# An antibody Fv against an IrrE N-terminal-like domain

The starting design was an antibody Fv set against an IrrE N-terminal-like domain-containing protein from Planctomycetota. All structures and binding outcomes here come from calculation, not experiment.

Target sequence: MTTSTSDEFATYLHPFRQLPNLQKRVLFVLKALPPDVQQDFLGDHRFRVELDNYEPGKGWTLFMPTPGPDGGGSRCVVLKPKLDAASEAFAQYVIAHEFAHAFLRNGGWGEITDVEEAADALAATWGFCRPVA

Starting design: VH: DVQLQESGPSLVKPSQTLSLTCSVTGDSLTSLYASWIRKFPGNRLEYMGYVSSSGNTYYNPSLKSRISITRDTSKNQYYLDLNSVTTEDTATYYCANKVLDYWGQGTLVTVSA VL: DIVLTQSPATLSVTPGNSVSLSCRASQSIKDYLHWYQQKSHESPRLLIKYADERESGIPSRFSGSGSGTDFTLSINSVETEDFGMYFCQQSRNVPYTFGGGTKLEIK

The two are predicted to dock like this:
């Protein structure tokens, strides 16, 4: 008889209900985030996790596809379905990297000159390093 | 399970501030996110807004200059303030969690001179 | 704001018969449509989430369908405890909005 953090994440997992491996990995990364990052995402309606492939290509994710539901800035992370077939370590790194982008877009970090390096560094502090080979 | 309970005055005069408290109890009192919803006479429901455990808020634009939703983590309580009320603010007020699957029992607030 | 239009406003039914309640959205909300029951003097109770997912503890006679703009709540073999108000609610866009309700009453 408890309300848990994983119950609050259910809305972020709904898009992945047909891809159970990817769904588990999204949940794993969400639960591994520091509490202040979790609370930041949970309290911001601009943060969403979506499943889509409207721009086919080599990448594993899609960039900022649209403004958020209220027309403001976006913290949306869009994962491509092919990520379901990737290794666990690689998929979790990709998800954490994109969550790092979503977190950094909310401000609170001075000027950032290399957003990809910043996202990698932040994801690494969360335990998700870029896999070798 | 989480349980939510609204409390506050049942009668408020026009132009005053309507102030309500949502008290949360249950096995897990952390990471709560509280929404406020009201039901008008005639069965119309309106989502008013929320406050997160980190203090972030969202307010329905229809209420934006009049509404404030706050929290006191030490008391596990959430508060609704609605300023400058009129008789059209007469409604049953509910607090609920983020996904709206746990609701308080509701409290009727009548705005009348 | 996304407007949800429920029809009919009132539905009279003899217990044992089956009914369907309609909810139409003013723009696509994908499957982000949820159904609630509210009996007199009670809080809303979630029945169906995401158009077709029955909430834990809800009897199997309740089912939901639809996507995009047109949604249906079906109740097979209505029981006497089912009478009351039914609301749809969307969570695709803020502010979240509710339909005007359908009153299910005994014929």
């Amino acid at each position: 008889m408890t309300t848990s953090t994983s119950d609050e994440f259910a809305t972020y997992l709904h898009p992945f209900r047909q891809l159970p491996n990817l769904q588990k990995r999204v949940l794993f990364v969400l639960k591994a985030l520091p509490p202040d990052v979790q609370q930041d995402f949970l309290g911001d309606h601009r943060f969403r996790v979506e499943l889509d492939n409207y721009e086919p290509g080599k990448g594993w994710t899609l960039f900022m596809p649209t403004p958020g539901p209220d027309g403001g800035g976006s913290r949306c992370v869009v994962l491509k379905p092919k990520l379901d077939a990737a290794s666990e370590a690689f998929a979790q790194y990709v998800i954490a990297h994109e969550f790092a982008h979503a977190f950094l877009r909310n401000g609170g970090w001075g000027e950032i000159t290399d957003v990809e390096e910043a996202a990698d560094a932040l994801a690494a502090t969360w335990g998700f390093c870029r896999p070798v080979a | 399970d989480v349980q939510l309970q609204e409390s506050g005055p049942s009668l408020v005069k026009p132009s005053q501030t309507l102030s309500l408290t949502c008290s949360v109890t249950g096995d897990s009192l952390t990471s709560l996110y509280a929404s406020w919803i009201r039901k008008f006479p005639g069965n119309r429901l309106e989502y008013m807004g929320y406050v997160s455990s980190s203090g972030n808020t969202y307010y329905n634009p229809s209420l934006k200059s009049r509404i404030s939703i706050t929290r006191d983590t030490s008391k596990n309580q959430y508060y609704l303030d609605l300023n400058s009320v009129t008789t059209e603010d007469t409604a049953t007020y509910y607090c609920a969690n983020k996904v709206l699957d746990y609701w308080g029992q509701g409290t009727l607030v009548t705005v009348s001179a | 704001d996304i407007v949800l239009t429920q029809s009919p406003a009132t539905l009279s039914v003899t217990p044992g018969n089956s009914v369907s309640l309609s909810c139409r959205a003013s723009q696509s909300i994908k499957d982000y449509l949820h159904w609630y029951q509210q009996k007199s003097h009670e809080s809303p109770r979630l029945l169906i989430k995401y158009a077709d997912e029955r909430e834990s503890g809800i009897p199997s006679r309740f089912s939901g369908s639809g996507s995009g703009t047109d949604f249906t709540l079906s109740i097979n073999s209505v029981e006497t405890e089912d009478f009351g108000m039914y609301f749809c609610q969307q969570s695709r866009n803020v502010p979240y909005t509710f339909g005007g309700g359908t009153k299910l009453e005994i014929k």

Numbering is sequential along each chain. Binder residues are marked VH or VL, and unmarked residues belong to the target.

VH sat over the end of a target helix. VH Tyr33 packed on Leu42, VH Ser54 on Gln39 and VH Asn56 on Gly43, while VH Lys98 and VH Tyr50 hydrogen-bonded to the backbone of Leu42 and Gly43, respectively. VL surrounded His14, formed salt bridges with Arg17 and Glu50, and rested VL Val94 on His45. Each variant was built from, and compared with, the best design so far, called the reference.

## The VH loops at Gly43

Changing VH asparagine 56 to arginine, in CDR-H2, gave a predicted gain. The asparagine had only packed on Gly43, whereas the arginine formed salt bridges with Asp40 and Asp44, which probably outweighed its closeness to the positive Arg46 and Arg75. VL Glu53 also gained a hydrogen bond to His14. This variant became the reference.

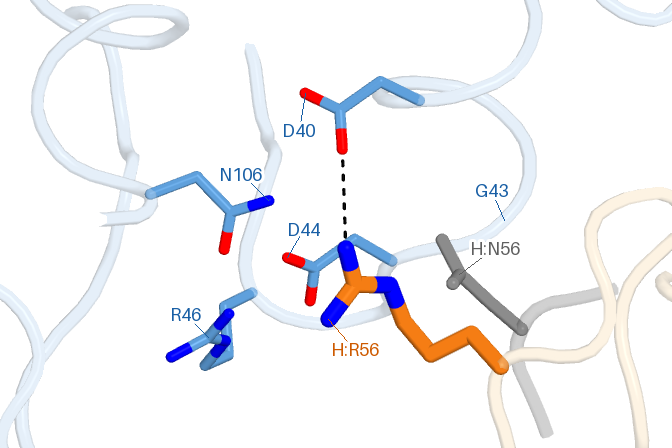
VH asparagine 56 to arginine near Asp40, Gly43 and Asp44, with the old side chain gray, the new one orange and target residues blue. Only one of the repeated predictions is pictured each time, with dashes for its possible hydrogen bonds; the description keeps to bonds found in a majority of the models.

The edit of VH tyrosine 58 to threonine was strongly disfavored by the calculation. This CDR-H2 ring had packed on His45, and without it no reliable binding arrangement emerged. Threonine was probably too short to cover the histidine.

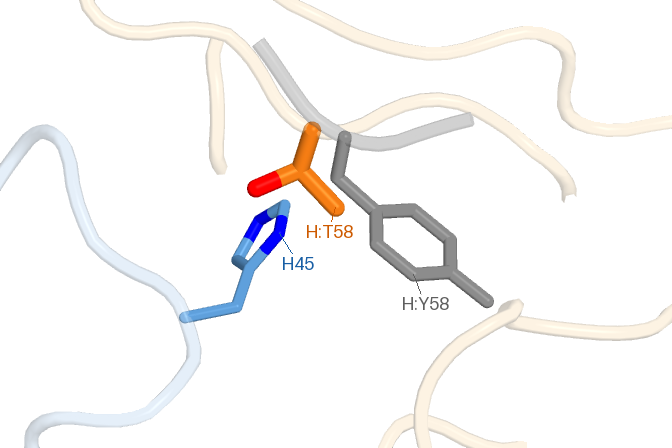
VH tyrosine 58 to threonine beside His45.

With VH tyrosine 33 to arginine, in CDR-H1, predicted binding was essentially unchanged. In the reference, the tyrosine only grazed Leu42 and Gly43. Arginine packed on Gly43 and VH Arg56 gained a hydrogen bond to Asn106, but VL Asp52 and VL Glu53 lost their salt bridges with Arg17, perhaps cancelling the benefit. The reference stayed.

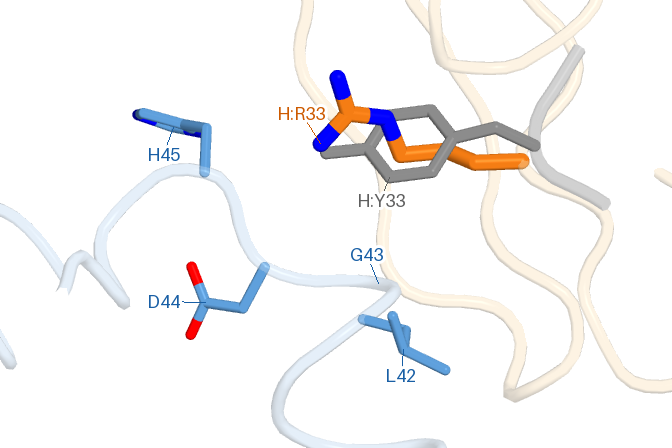
VH tyrosine 33 to arginine near Leu42, Gly43 and His45.

Changing VH serine 52 to threonine weakened the modelled interaction. Both residues packed on Gly43, but neighboring VH Ser53 lost its hydrogen bond to Gln39. The added methyl group may have nudged CDR-H2 out of place.

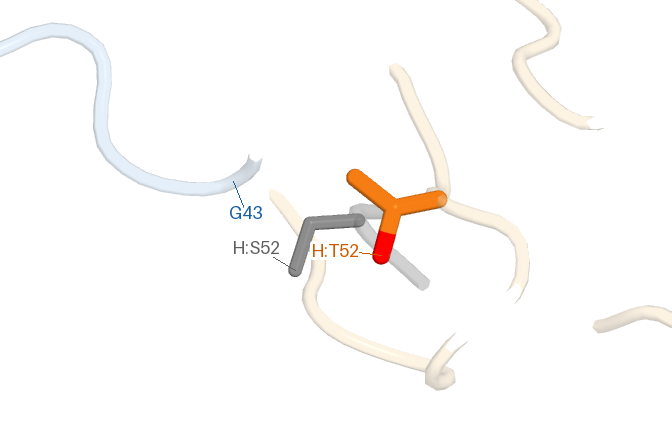
VH serine 52 to threonine beside Gly43.

## The VL loops at His14

The edit of VL tyrosine 50 to serine, in CDR-L2, made no appreciable predicted difference and was not kept. Serine still packed on His14, while VL Glu53 gained packing on His14 and VL Tyr32 on Glu50. The ring therefore seemed dispensable.

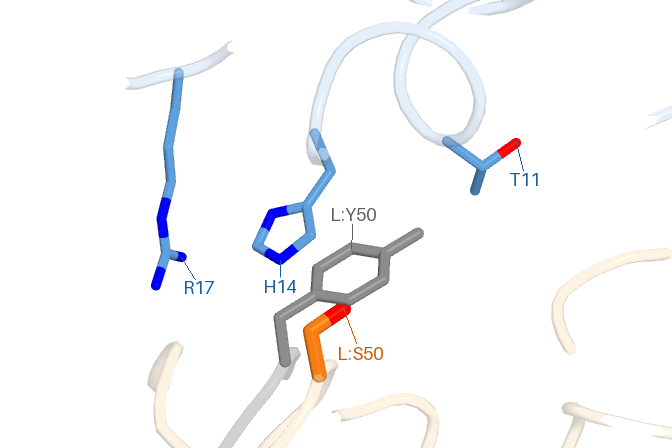
VL tyrosine 50 to serine near Thr11, His14 and Arg17.

Changing VL aspartate 31 to glutamate, in CDR-L1, brought a predicted loss. Glutamate kept the packing on His14 and the salt bridge with Arg17, but not the hydrogen bond to His14. VL Asp52 and VL Glu53 also lost their bridges to Arg17. With the charge unchanged, the extra length probably spoiled the geometry.

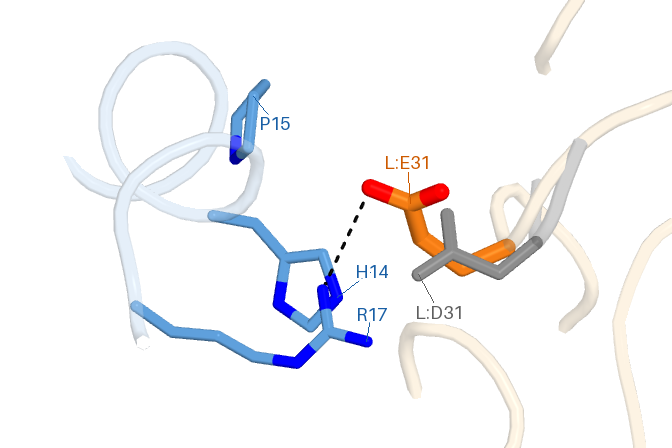
VL aspartate 31 to glutamate near His14 and Arg17.

## Across the VH and VL faces

A variant combining VH aspartate 27 to histidine, VH arginine 56 to lysine, VH lysine 98 to tryptophan and VL tyrosine 32 to asparagine was predicted to bind far more weakly. It found no dependable placement. VH Arg56 had bridged to Asp40 and Asp44, and VH Lys98 had hydrogen-bonded to Tyr12 and the Leu42 backbone, while the other positions made little steady contact. Tryptophan may have fitted that polar site poorly, but no edit could be blamed individually.

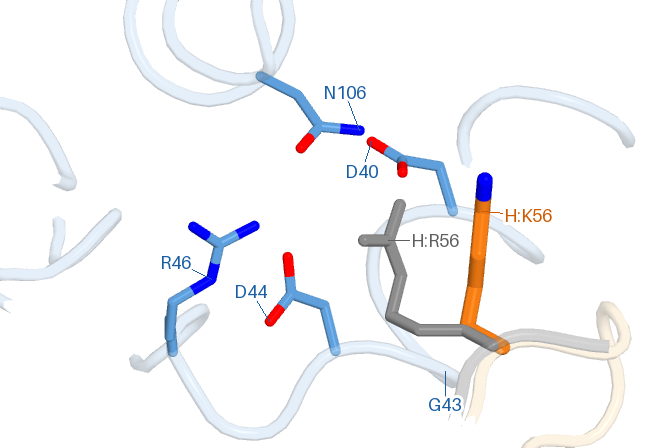
VH arginine 56 to lysine near Asp40 and Asp44, overlaid on the reference pose.

Together, VH aspartate 27 to leucine, VH tyrosine 50 to histidine, VH lysine 98 to isoleucine and VL arginine 92 to glutamine caused a large predicted loss. The model could not settle the complex. The edits replaced VH Tyr50, which had hydrogen-bonded to His45 and the Gly43 backbone, and removed the charges facing Tyr12 and Glu50. Their separate costs were unknown.

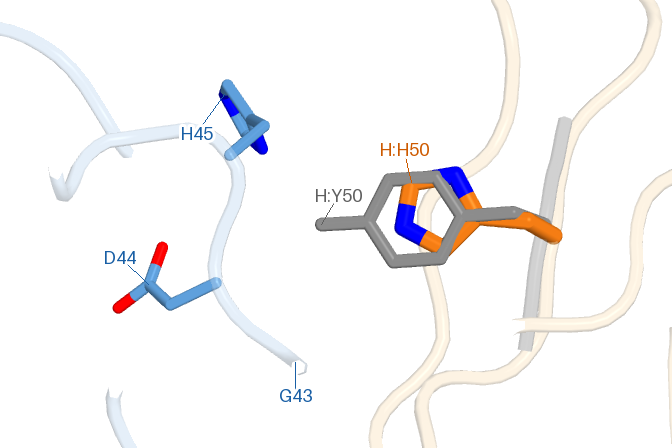
VH tyrosine 50 to histidine near Gly43 and His45, overlaid on the reference pose.

With VH tyrosine 50 to tryptophan, VH tyrosine 58 to isoleucine, VL arginine 92 to isoleucine and VL asparagine 93 to lysine, the modelled interface deteriorated sharply. No trustworthy pose remained. Both tyrosines at His45 were gone, as was the salt bridge to Glu50, and a lysine replaced a residue that had brushed positive Arg48. Any of these could have contributed.

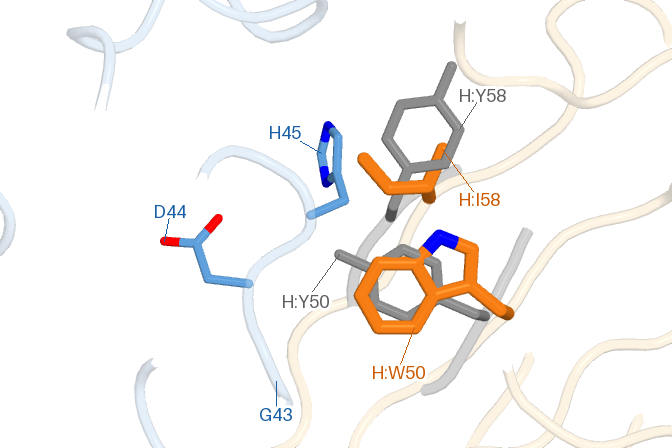
VH tyrosine 50 to tryptophan and VH tyrosine 58 to isoleucine near Gly43 and His45.

## Around Gly43 and His45

Changing VH tyrosine 33 to alanine was heavily disfavored by the calculation, and the docking became uncertain. The tyrosine's light contacts with Leu42 and Gly43 did not explain so large an effect. Since arginine had been tolerated, bulk here may have filled space or supported nearby loops.

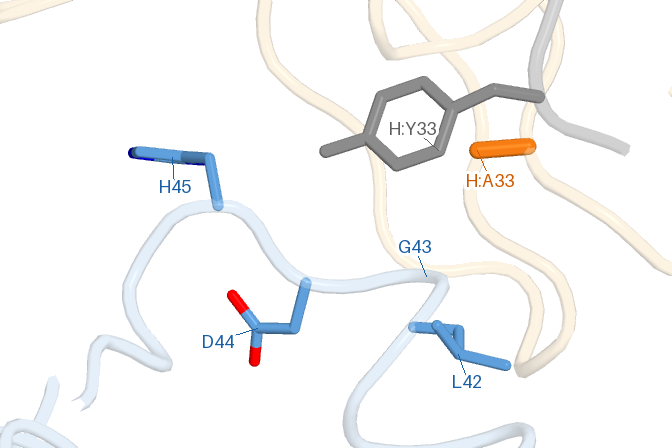
VH tyrosine 33 to alanine near Leu42 and Gly43.

Changing VH tyrosine 33 to phenylalanine strengthened the modelled interaction. The ring now packed on Gly43, and VH Arg56 gained a hydrogen bond to Asn106. Dropping the hydroxyl while keeping the bulk may have let the ring settle against the glycine, which has no side chain in the way. This variant became the reference.

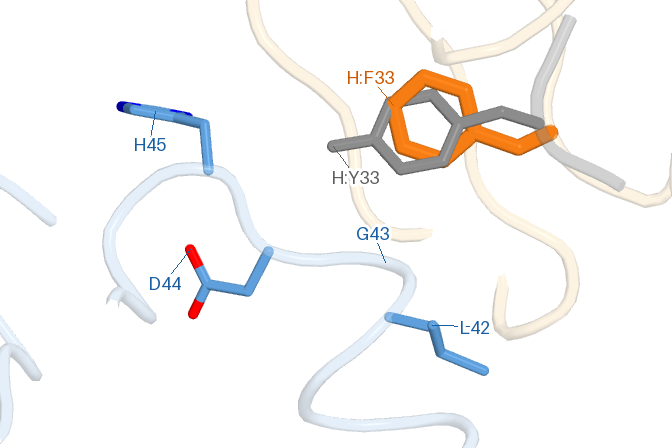
VH tyrosine 33 to phenylalanine near Leu42 and Gly43.

The edit of VH tyrosine 50 to asparagine produced a large predicted loss. The tyrosine had packed on His45 and hydrogen-bonded to its side chain and to the backbone of Gly43 and His45. The variant had no credible pose, suggesting that a shorter polar group could not replace this combination of ring and reach.

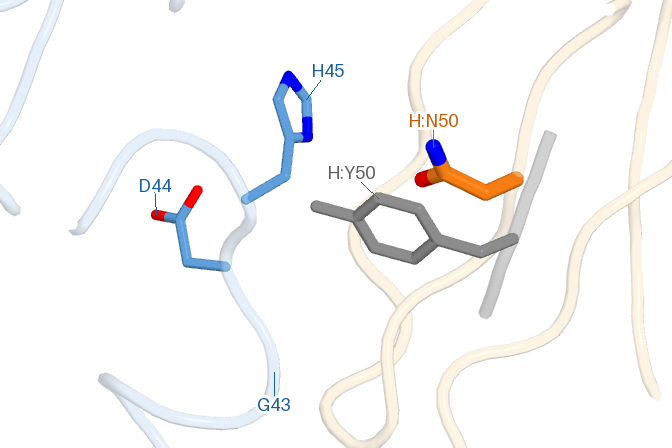
VH tyrosine 50 to asparagine near Gly43 and His45.

With VL valine 94 to serine, in CDR-L3, the design was predicted to bind more weakly. Serine scarcely reached His45, on which valine had packed. VL Tyr96 picked up some packing, but VH Tyr50 lost its hydrogen bond to the histidine side chain and VH Tyr58 its packing. The valine may have held His45 in position for both.

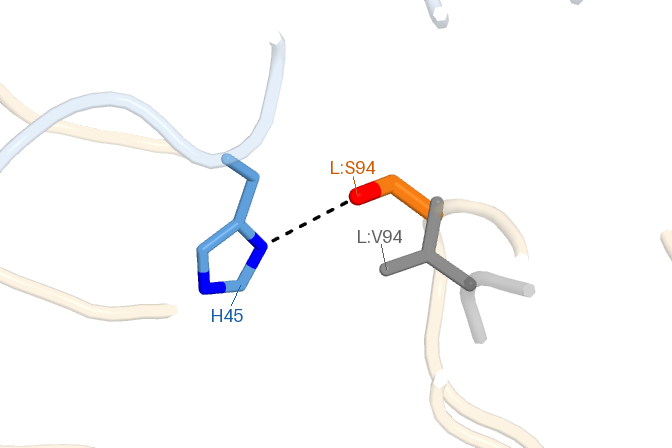
VL valine 94 to serine beside His45.

Combining VH leucine 29 to isoleucine, VH phenylalanine 33 to aspartate, VH tyrosine 50 to leucine and VH arginine 56 to proline made the modelled interaction much weaker. No convincing complex formed. VH Leu29 had lacked steady target contact, but the other edits removed the ring on Gly43, the hydroxyl at His45 and the charge at Asp40 and Asp44. Their effects could not be separated.

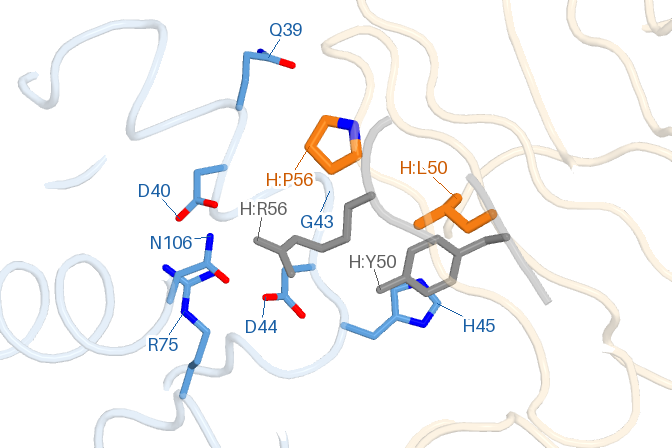
VH arginine 56 to proline and VH tyrosine 50 to leucine near Asp40, Asp44 and His45.

## The first target helix and its surroundings

Changing VL tyrosine 50 to aspartate brought a steep predicted loss. Aspartate still packed on His14, VH Val99 gained packing on Thr11, and the VL Arg92 backbone hydrogen-bonded to Arg48, so the contacts did not explain the result. Since neutral serine was tolerated, another charge near VL Asp31, VL Asp52 and VL Glu53 may have been costly.

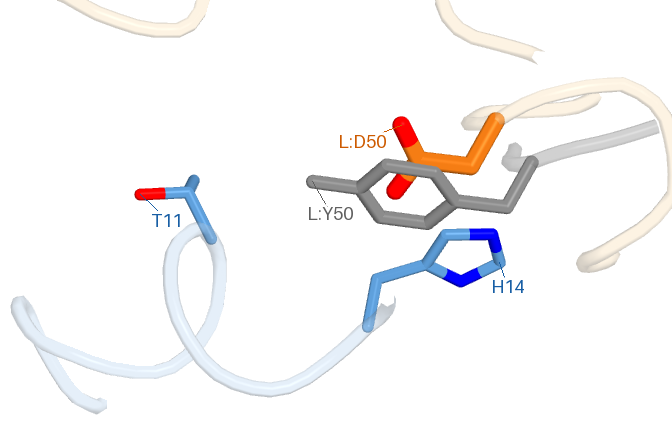
VL tyrosine 50 to aspartate near Thr11 and His14.

The edit of VL tyrosine 50 to glycine was also strongly disfavored by the calculation, leaving the pose unresolved. Unlike serine, glycine offered no side chain to pack on His14, and it may have loosened CDR-L2.

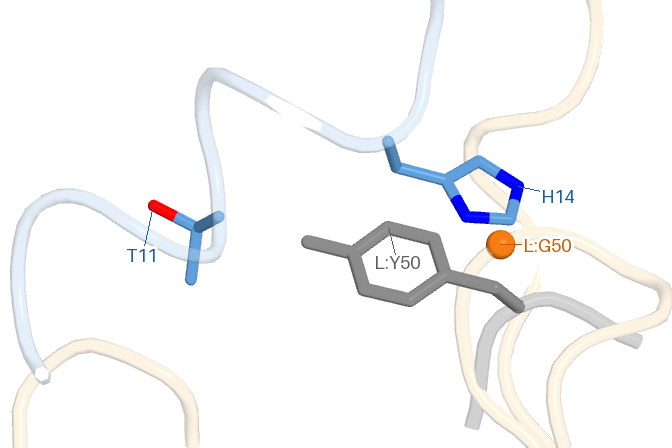
VL tyrosine 50 to glycine near Thr11 and His14.

With VH leucine 32 to threonine, VH phenylalanine 33 to arginine, VH lysine 98 to arginine and VL arginine 92 to threonine, the modelled interface improved. VH Thr32 packed on Leu42, where leucine had made no steady contact, and VH Arg33 packed on His45 as well as Gly43. In CDR-H3, VH Arg98 kept the lysine's hydrogen bonds to Tyr12 and the Leu42 backbone. Its broader guanidinium group added a salt bridge with Glu8 and hydrogen bonds to Thr11 and the Glu8 backbone. VL Thr92 gave up the bridge to Glu50 but removed a like charge beside Arg48. No edit could be credited alone, and all were kept.

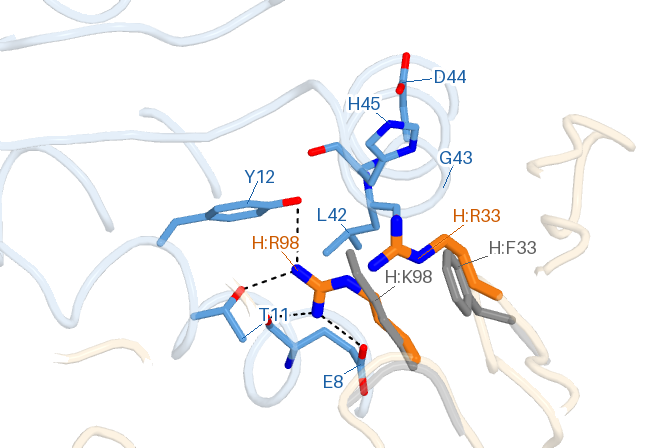
VH lysine 98 to arginine and VH phenylalanine 33 to arginine near Glu8, Tyr12, Leu42 and Gly43.

## What the target wants from a binder

That last variant was the best overall, with a confidently modelled interface, and was predicted to bind far more tightly than the start. It carried VH Thr32, VH Arg33, VH Arg56, VH Arg98 and VL Thr92.

Final design: VH: DVQLQESGPSLVKPSQTLSLTCSVTGDSLTSTRASWIRKFPGNRLEYMGYVSSSGRTYYNPSLKSRISITRDTSKNQYYLDLNSVTTEDTATYYCANRVLDYWGQGTLVTVSA VL: DIVLTQSPATLSVTPGNSVSLSCRASQSIKDYLHWYQQKSHESPRLLIKYADERESGIPSRFSGSGSGTDFTLSINSVETEDFGMYFCQQSTNVPYTFGGGTKLEIK

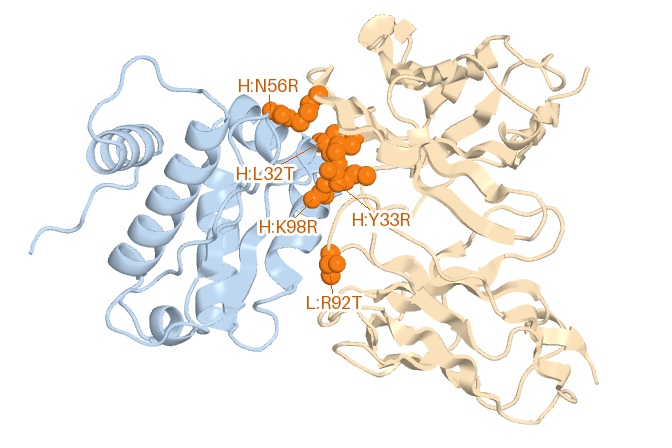
The final complex, with the target pale blue, the binder pale orange and side chains that differ from the start as orange spheres.

The predictions favored arginine at VH 56, facing Asp40 and Asp44. They also favored arginine at VH 98, reaching Glu8, Thr11, Tyr12 and Leu42, though only as part of a combined change. Around His45 they favored VH Tyr50, VH Tyr58 and hydrophobic VL Val94. Gly43 suited a large side chain at VH 33, such as phenylalanine or arginine, and a small serine at VH 52. His14 and Arg17 suited the short acid VL Asp31, with tyrosine or serine at VL 50.

The calculations argued against shrinking the side chains around His45, alanine at VH 33, threonine at VH 52, glutamate at VL 31, and aspartate or glycine at VL 50.